# Changing a minibinder against a glutamine amidotransferase domain

Our target is a bacterial glutamine amidotransferase domain-containing protein.

Target sequence: MILMIDNYDSFTWNLVQYFMQLKCEIKVKRNDEISIPEITKMNPSHIVISPGPGRPENAGISVKVIEEFKGKIPILGVCLGHQAIGYVFGGKIIQAKRIMHGKLSTIKHTDTGIFKGIENNFKATRYHSLVIEKSSFPNEDLIITAESEDGDIMGVQHKQLKIFGVQFHPESILSENGLKLLNNFLKI

Starting binder: QRLYTREEAKRIFAKLLAIYQARGEFSSDEMNALIDLIMRTPILDEFNRQNLGVGLRERMEKAAALLAQ

Every structure and every shift in binding here is a computed prediction, with no measurement to confirm it.

## I38V

We begin in the binder's second helix, where I38V trims an isoleucine resting against the target's Trp13 and Met20. Predicted binding is unchanged. Valine keeps Met20 and lets go of Trp13, so that contact seems dispensable. We carry only improvements forward, so the starting design remains the current lead.

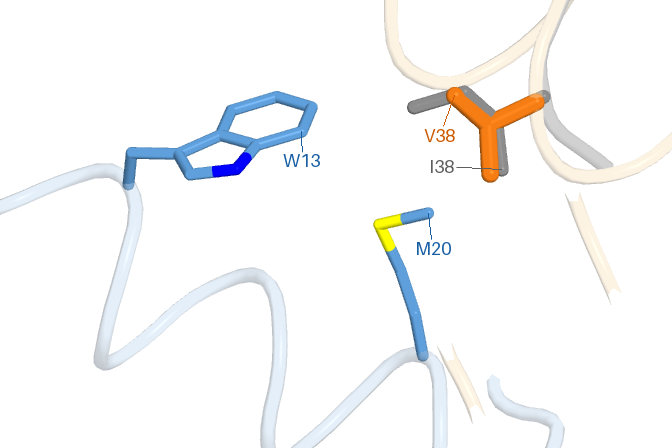
I38V, with the old side chain in gray, the new one in orange, and target Trp13 and Met20 in blue. Only one of the repeated predictions is pictured each time, with dashes for its possible hydrogen bonds; the description keeps to bonds found in a majority of the models.

## M31F and V54N

M31F replaces a helix 2 methionine lying against target Val28, and V54N a loop valine that grazes target Trp13, Asn14 and Gln17. Together they reduce predicted binding. The asparagine keeps those light contacts, while the phenylalanine leaves Val28 for target Thr12 and Trp13. The ring may fit poorly, but either change could be responsible.

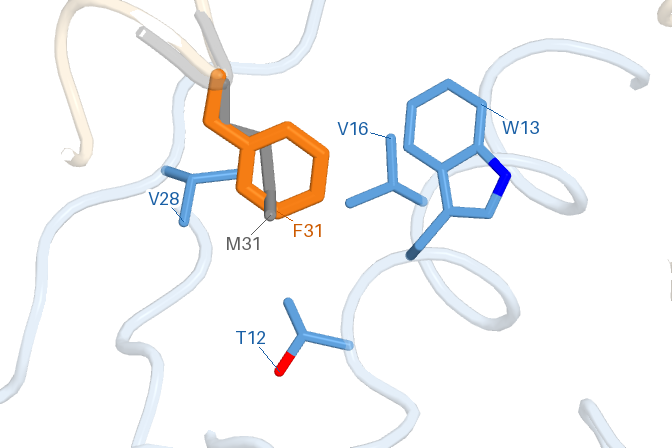
M31F with target Thr12, Trp13, Val16 and Val28.

## F26Q and L34W

Now take F26Q, in a loop whose backbone hydrogen-bonds to target Arg30, with L34W, where helix 2 meets target Trp13. Predicted binding is reduced. Both contacts survive, yet binder Arg49 loses its backbone bond to target Gln21, and binder Leu52 leaves target Leu179. Perhaps the pair subtly alters how the binder sits.

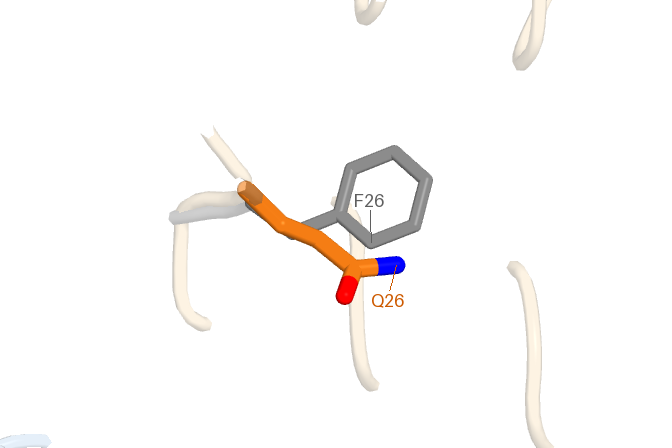
F26Q, with no target residue near enough to draw.

## D29I and L52Q

D29I replaces a helix 2 aspartate that forms a salt bridge with target Lys29. L52Q replaces a loop leucine nestled among target Gln17, Tyr18, Gln21 and Leu179. Here predicted binding is greatly reduced.

The bridge disappears, and glutamine keeps only Tyr18 and Gln21. Binder Arg49 also releases Gln21, which bonds to binder Asn48's backbone instead. Lost hydrophobic packing in the loop is a plausible cause, though we cannot separate the changes.

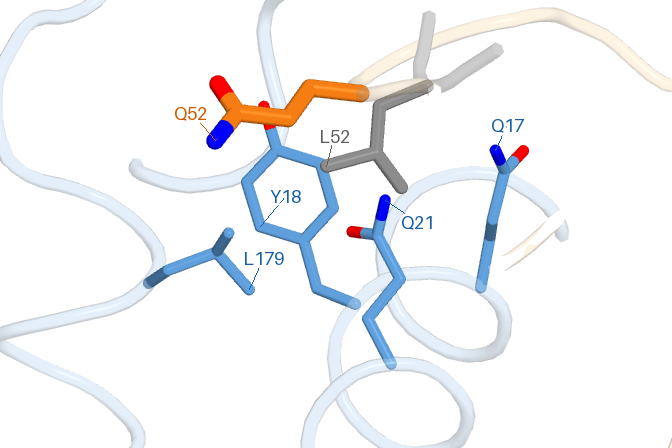
L52Q with target Gln17, Tyr18, Gln21 and Leu179.

## D29S and R59K

D29S changes that same salt-bridging aspartate, while R59K changes a helix 4 arginine lying on target Trp13. This mutant leaves predicted binding unchanged. Lysine still reaches Trp13, serine has no lasting contact, and binder Arg49 loses its backbone bond to target Gln21. The bridge therefore looks expendable, which points toward L52Q in the previous mutant.

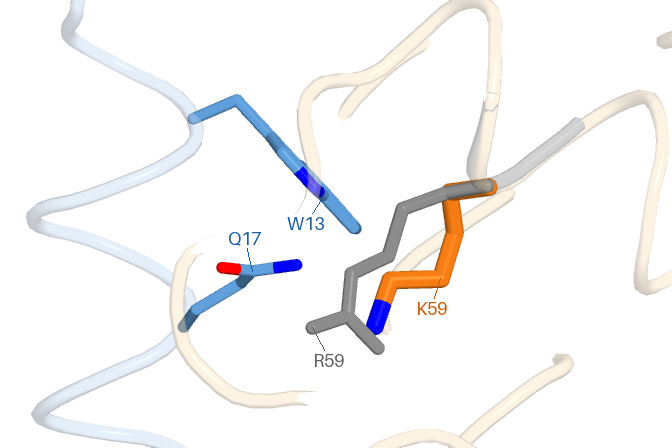
R59K beside target Trp13 and Gln17.

## L56M

Staying in helix 4, L56M swaps a leucine that also touches target Trp13. We find predicted binding essentially unchanged. Methionine keeps the contact, suggesting that either hydrophobic chain can cover this part of the ring.

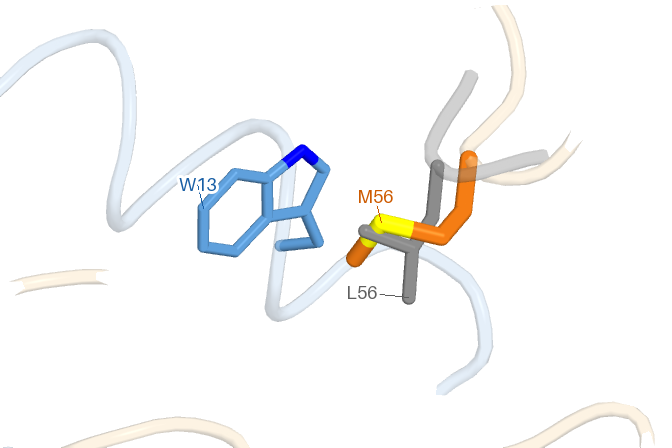
L56M next to target Trp13.

## F47L

In helix 3, F47L replaces a phenylalanine with no stable target contact. Predicted binding is improved, and this mutant becomes the current lead. Leucine has no stable contact either, but binder Arg49 no longer sits near target Lys23. Separating these positive charges might help, although the contacts offer no firm explanation.

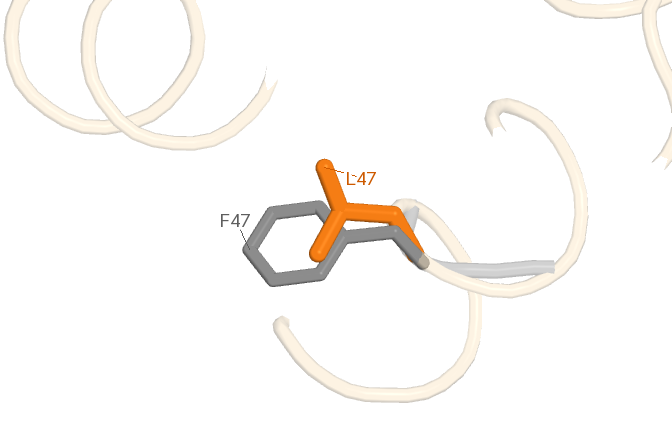
F47L, with no target residue within drawing range.

## L67F

L67F puts a ring on helix 4, at a leucine that does not steadily engage the target. Predicted binding stays unchanged, so we keep the current lead. Phenylalanine finds no partner either. Notice that binder Arg49 returns toward target Lys23 without apparent cost, which weakens our charge explanation for F47L.

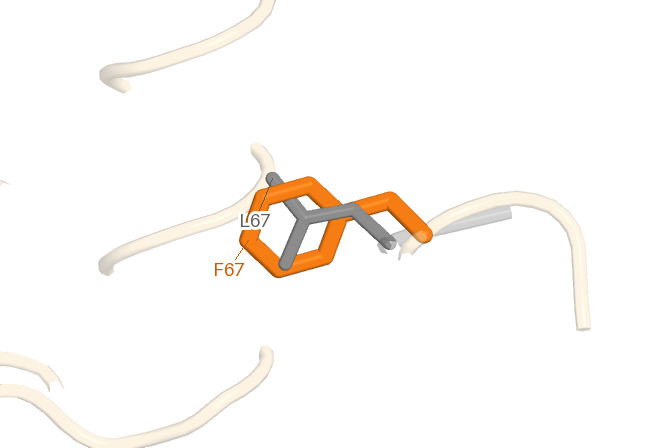
L67F, with no target residue close enough to show.

## N32I and G53W

Binder Asn32, in helix 2, touches target Lys27 and Val28 and hydrogen-bonds to the Val28 backbone. Binder Gly53, in a loop, bonds through its backbone to target Asn14 and Gln17. With N32I and G53W, predicted binding is sharply reduced.

The binder docks differently, with isoleucine on target Met20 and tryptophan skimming target Ser10 and Asn14. Isoleucine cannot supply asparagine's hydrogen bond, and tryptophan may crowd the loop, so either could explain the move.

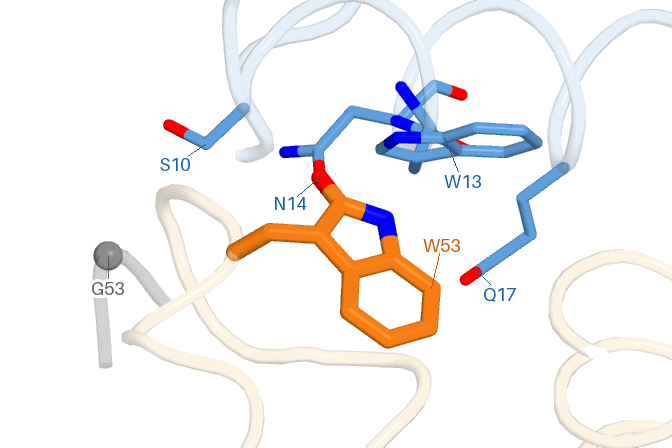
G53W with target Ser10, Trp13, Asn14 and Gln17, the old binder overlaid on the new pose.

## N32I and N48I

N32I again replaces the asparagine bonded to target Val28, now alongside N48I, where helix 3 brushes target Gln17, Met20 and Gln21. Predicted binding is greatly reduced, and no reliable bound arrangement emerges. Since both mutants containing N32I fare badly, that hydrogen bond may be an anchor, though neither isolates it.

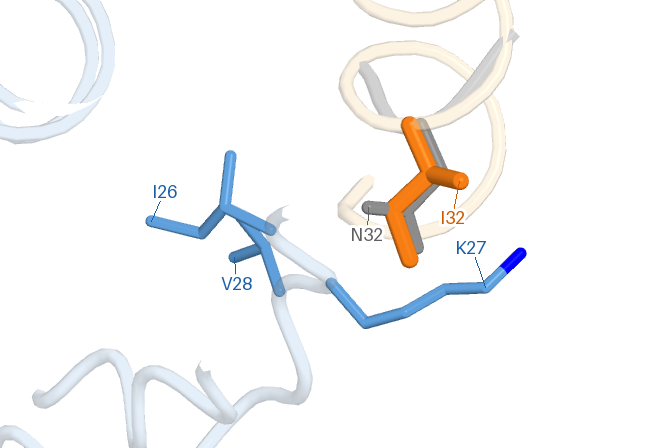
N32I overlaid on the earlier pose, with target Ile26, Lys27 and Val28.

## N51K

N51K changes a loop asparagine whose backbone bonds to target Gln17. The result is reduced predicted binding. Lysine rests on target Ile173 and the bond is gone, while binder Met39 and Arg49 lose their packing against target Lys23 and Gln21, respectively. The new contact apparently cannot repay those losses.

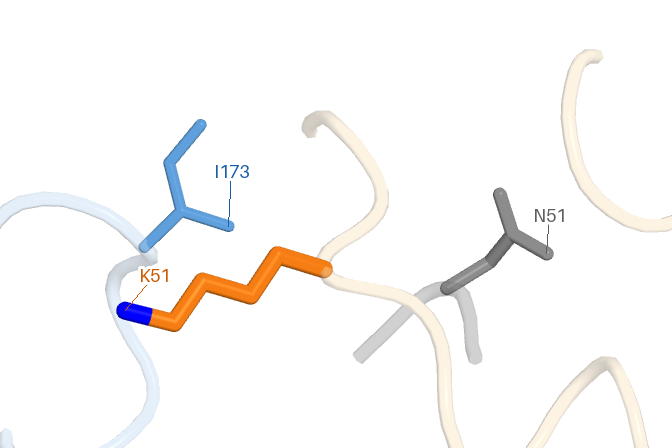
N51K with target Ile173, the old binder overlaid on the new pose.

## M31Q

Back in helix 2, M31Q replaces a methionine that touches target Trp13 and Val28 in the current lead. Predicted binding is reduced. Glutamine only grazes them, along with target Asp6 and Arg30, and binder Arg49 nears target Lys23. The two side chains are similar in length, so this patch probably prefers the nonpolar one.

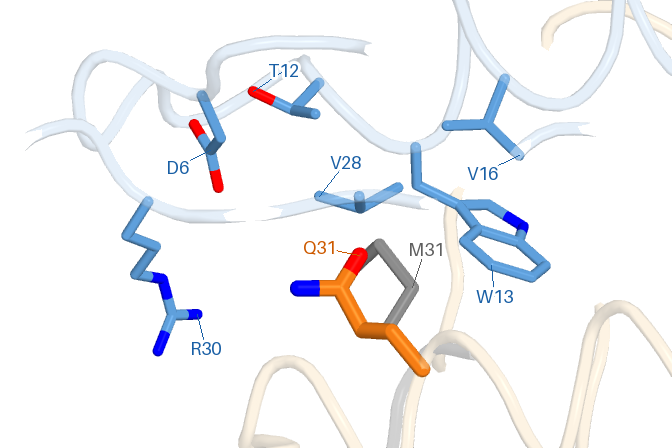
M31Q with target residues including Asp6, Trp13, Val28 and Arg30.

## I38R

I38R revisits the helix 2 isoleucine on target Trp13 and Met20. This change reduces predicted binding. Arginine keeps only Met20, binder Arg59 moves from Trp13 to target Gln17, and binder Met39 leaves target Lys23. Valine gives up Trp13 harmlessly, so the likelier problem is a long, charged chain disturbing its neighbors.

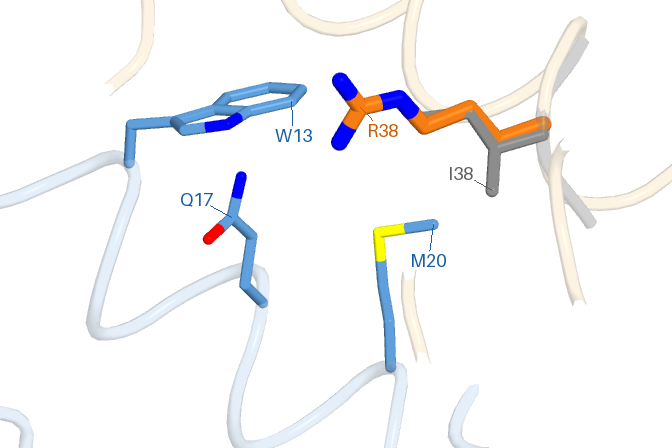
I38R with target Trp13, Gln17 and Met20.

## L34V

One helical turn away, L34V shortens a leucine lying against target Trp13. Predicted binding comes out reduced. Valine still touches Trp13, while binder Arg59 gains target Gln17 and binder Arg49 approaches target Lys23. Valine may cover the ring less fully, and its branching near the backbone generally suits helices less well.

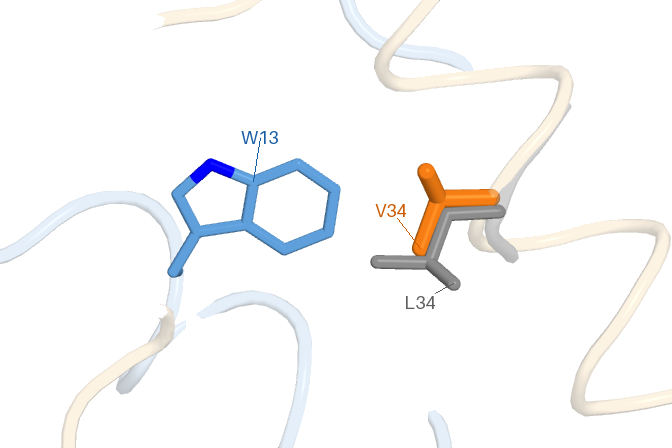
L34V beside target Trp13.

## L52W

L52W enlarges the loop leucine that now contacts target Gln17, Tyr18 and Leu179. For this mutant, predicted binding is reduced. Tryptophan keeps Tyr18 but trades the others for target Ile173. Binder Arg49 loses its packing on target Gln21 and nears target Lys23. This site seems to care about shape as well as hydrophobicity.

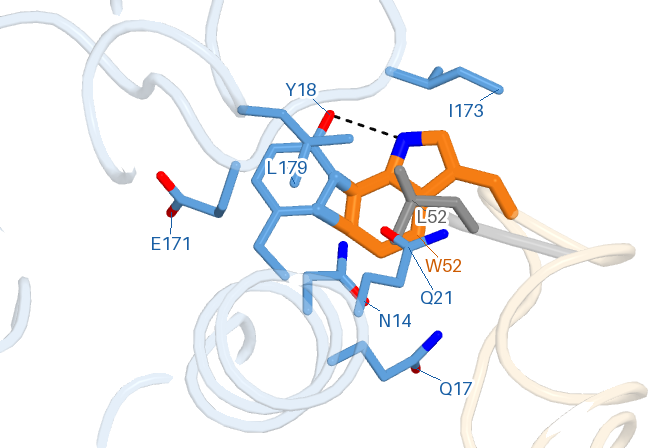
L52W with target residues including Gln17, Tyr18, Ile173 and Leu179.

## F26N

F26N changes the loop phenylalanine whose backbone bonds to target Arg30. Predicted binding is severely reduced, and the binder cannot be placed with confidence. A backbone contact does not explain this, especially as glutamine preserves it. The ring may instead support the binder's own fold.

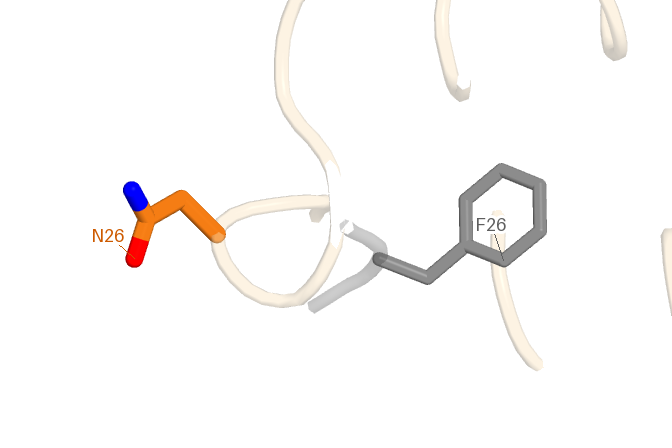
F26N overlaid on the earlier pose, with no target residue near enough to draw.

## A63S

A63S adds a hydroxyl to a helix 4 alanine that has no persistent target contact. Predicted binding is improved, so A63S joins F47L in the current lead. Serine also lacks a steady partner on the target, and the contacts leave this gain unexplained.

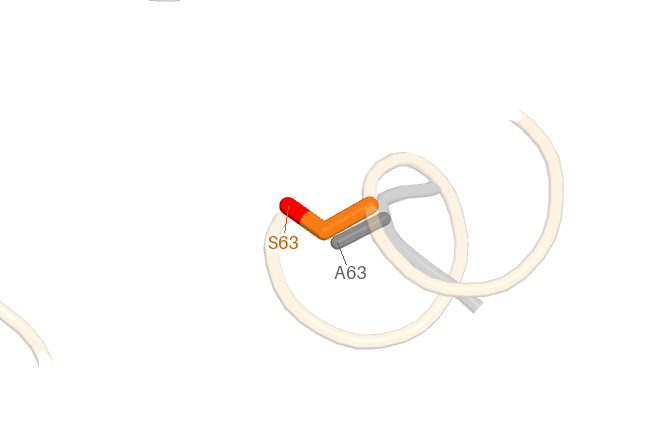
A63S, with no target residue in drawing range.

## D45Y and R59F

D45Y replaces a helix 3 aspartate salt-bridged to target Lys23, and R59F the helix 4 arginine on target Trp13. The pair improves predicted binding, and we carry both forward.

Tyrosine lies against target Met20 and hydrogen-bonds to the backbone of target Met20 and Gln21, while phenylalanine keeps Trp13. Binder Asn48 gains a bond to target Gln17's backbone, and binder Val54's backbone gains one to target Asn14, although binder Leu52 leaves target Leu179. Aromatic packing and new hydrogen bonds plausibly outweigh the losses, but we cannot credit either change alone.

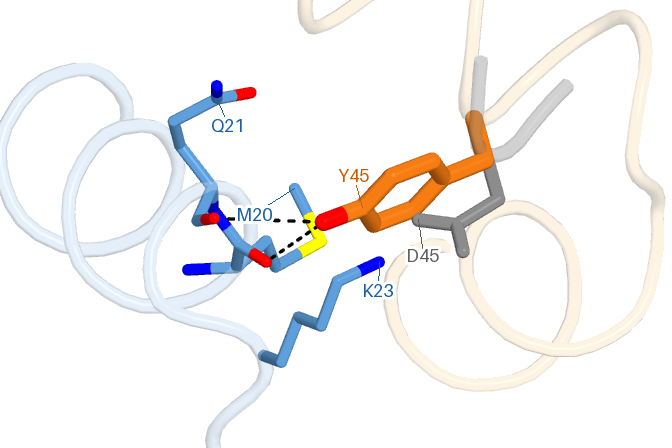
D45Y with target Met20, Gln21 and Lys23.

## D45Y, F47L, R59F and A63S together

Our best design carries these four changes. Its predicted binding is greatly improved over the start, and its interface is modelled with confidence.

Final binder: QRLYTREEAKRIFAKLLAIYQARGEFSSDEMNALIDLIMRTPILYELNRQNLGVGLREFMEKSAALLAQ

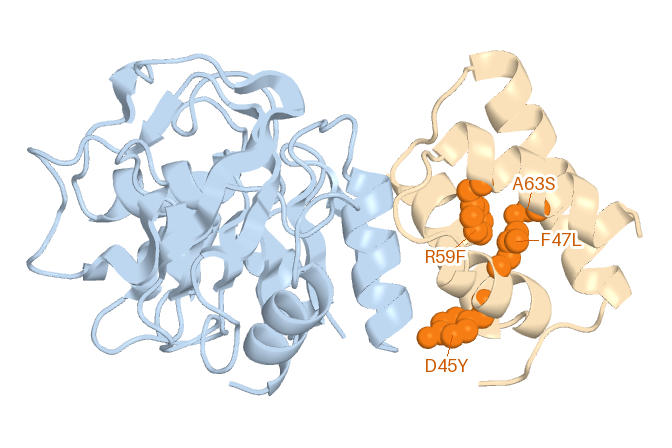
The final complex, with the target pale blue, the binder pale orange, and side chains that differ from the start as orange spheres.

So what does this target want? The predictions favor hydrophobic cover for its Trp13, from binder Met31, Leu34, Ile38, Leu56 and Phe59, and for its Met20, from binder Ile35, Ile38, Met39 and Tyr45. The binder tolerates valine at 38, methionine at 56 and lysine at 59, while leucine suits 52 best among the residues tried.

They also favor hydrogen bonds involving backbone atoms: binder Phe26 to target Arg30, binder Asn32 to target Val28, binder Tyr45 to target Met20 and Gln21, and the binder's 51–54 loop to target Asn14 and Gln17. The salt bridges at binder positions 29 and 45 appear replaceable, and binder Leu47 and Ser63 help without steady target contact.

Finally, the predictions argue against glutamine at binder position 31, valine at 34, arginine at 38, lysine at 51, tryptophan at 52 and especially asparagine at 26. Less directly, through paired changes, they favor leaving binder Asn32 and Gly53 alone.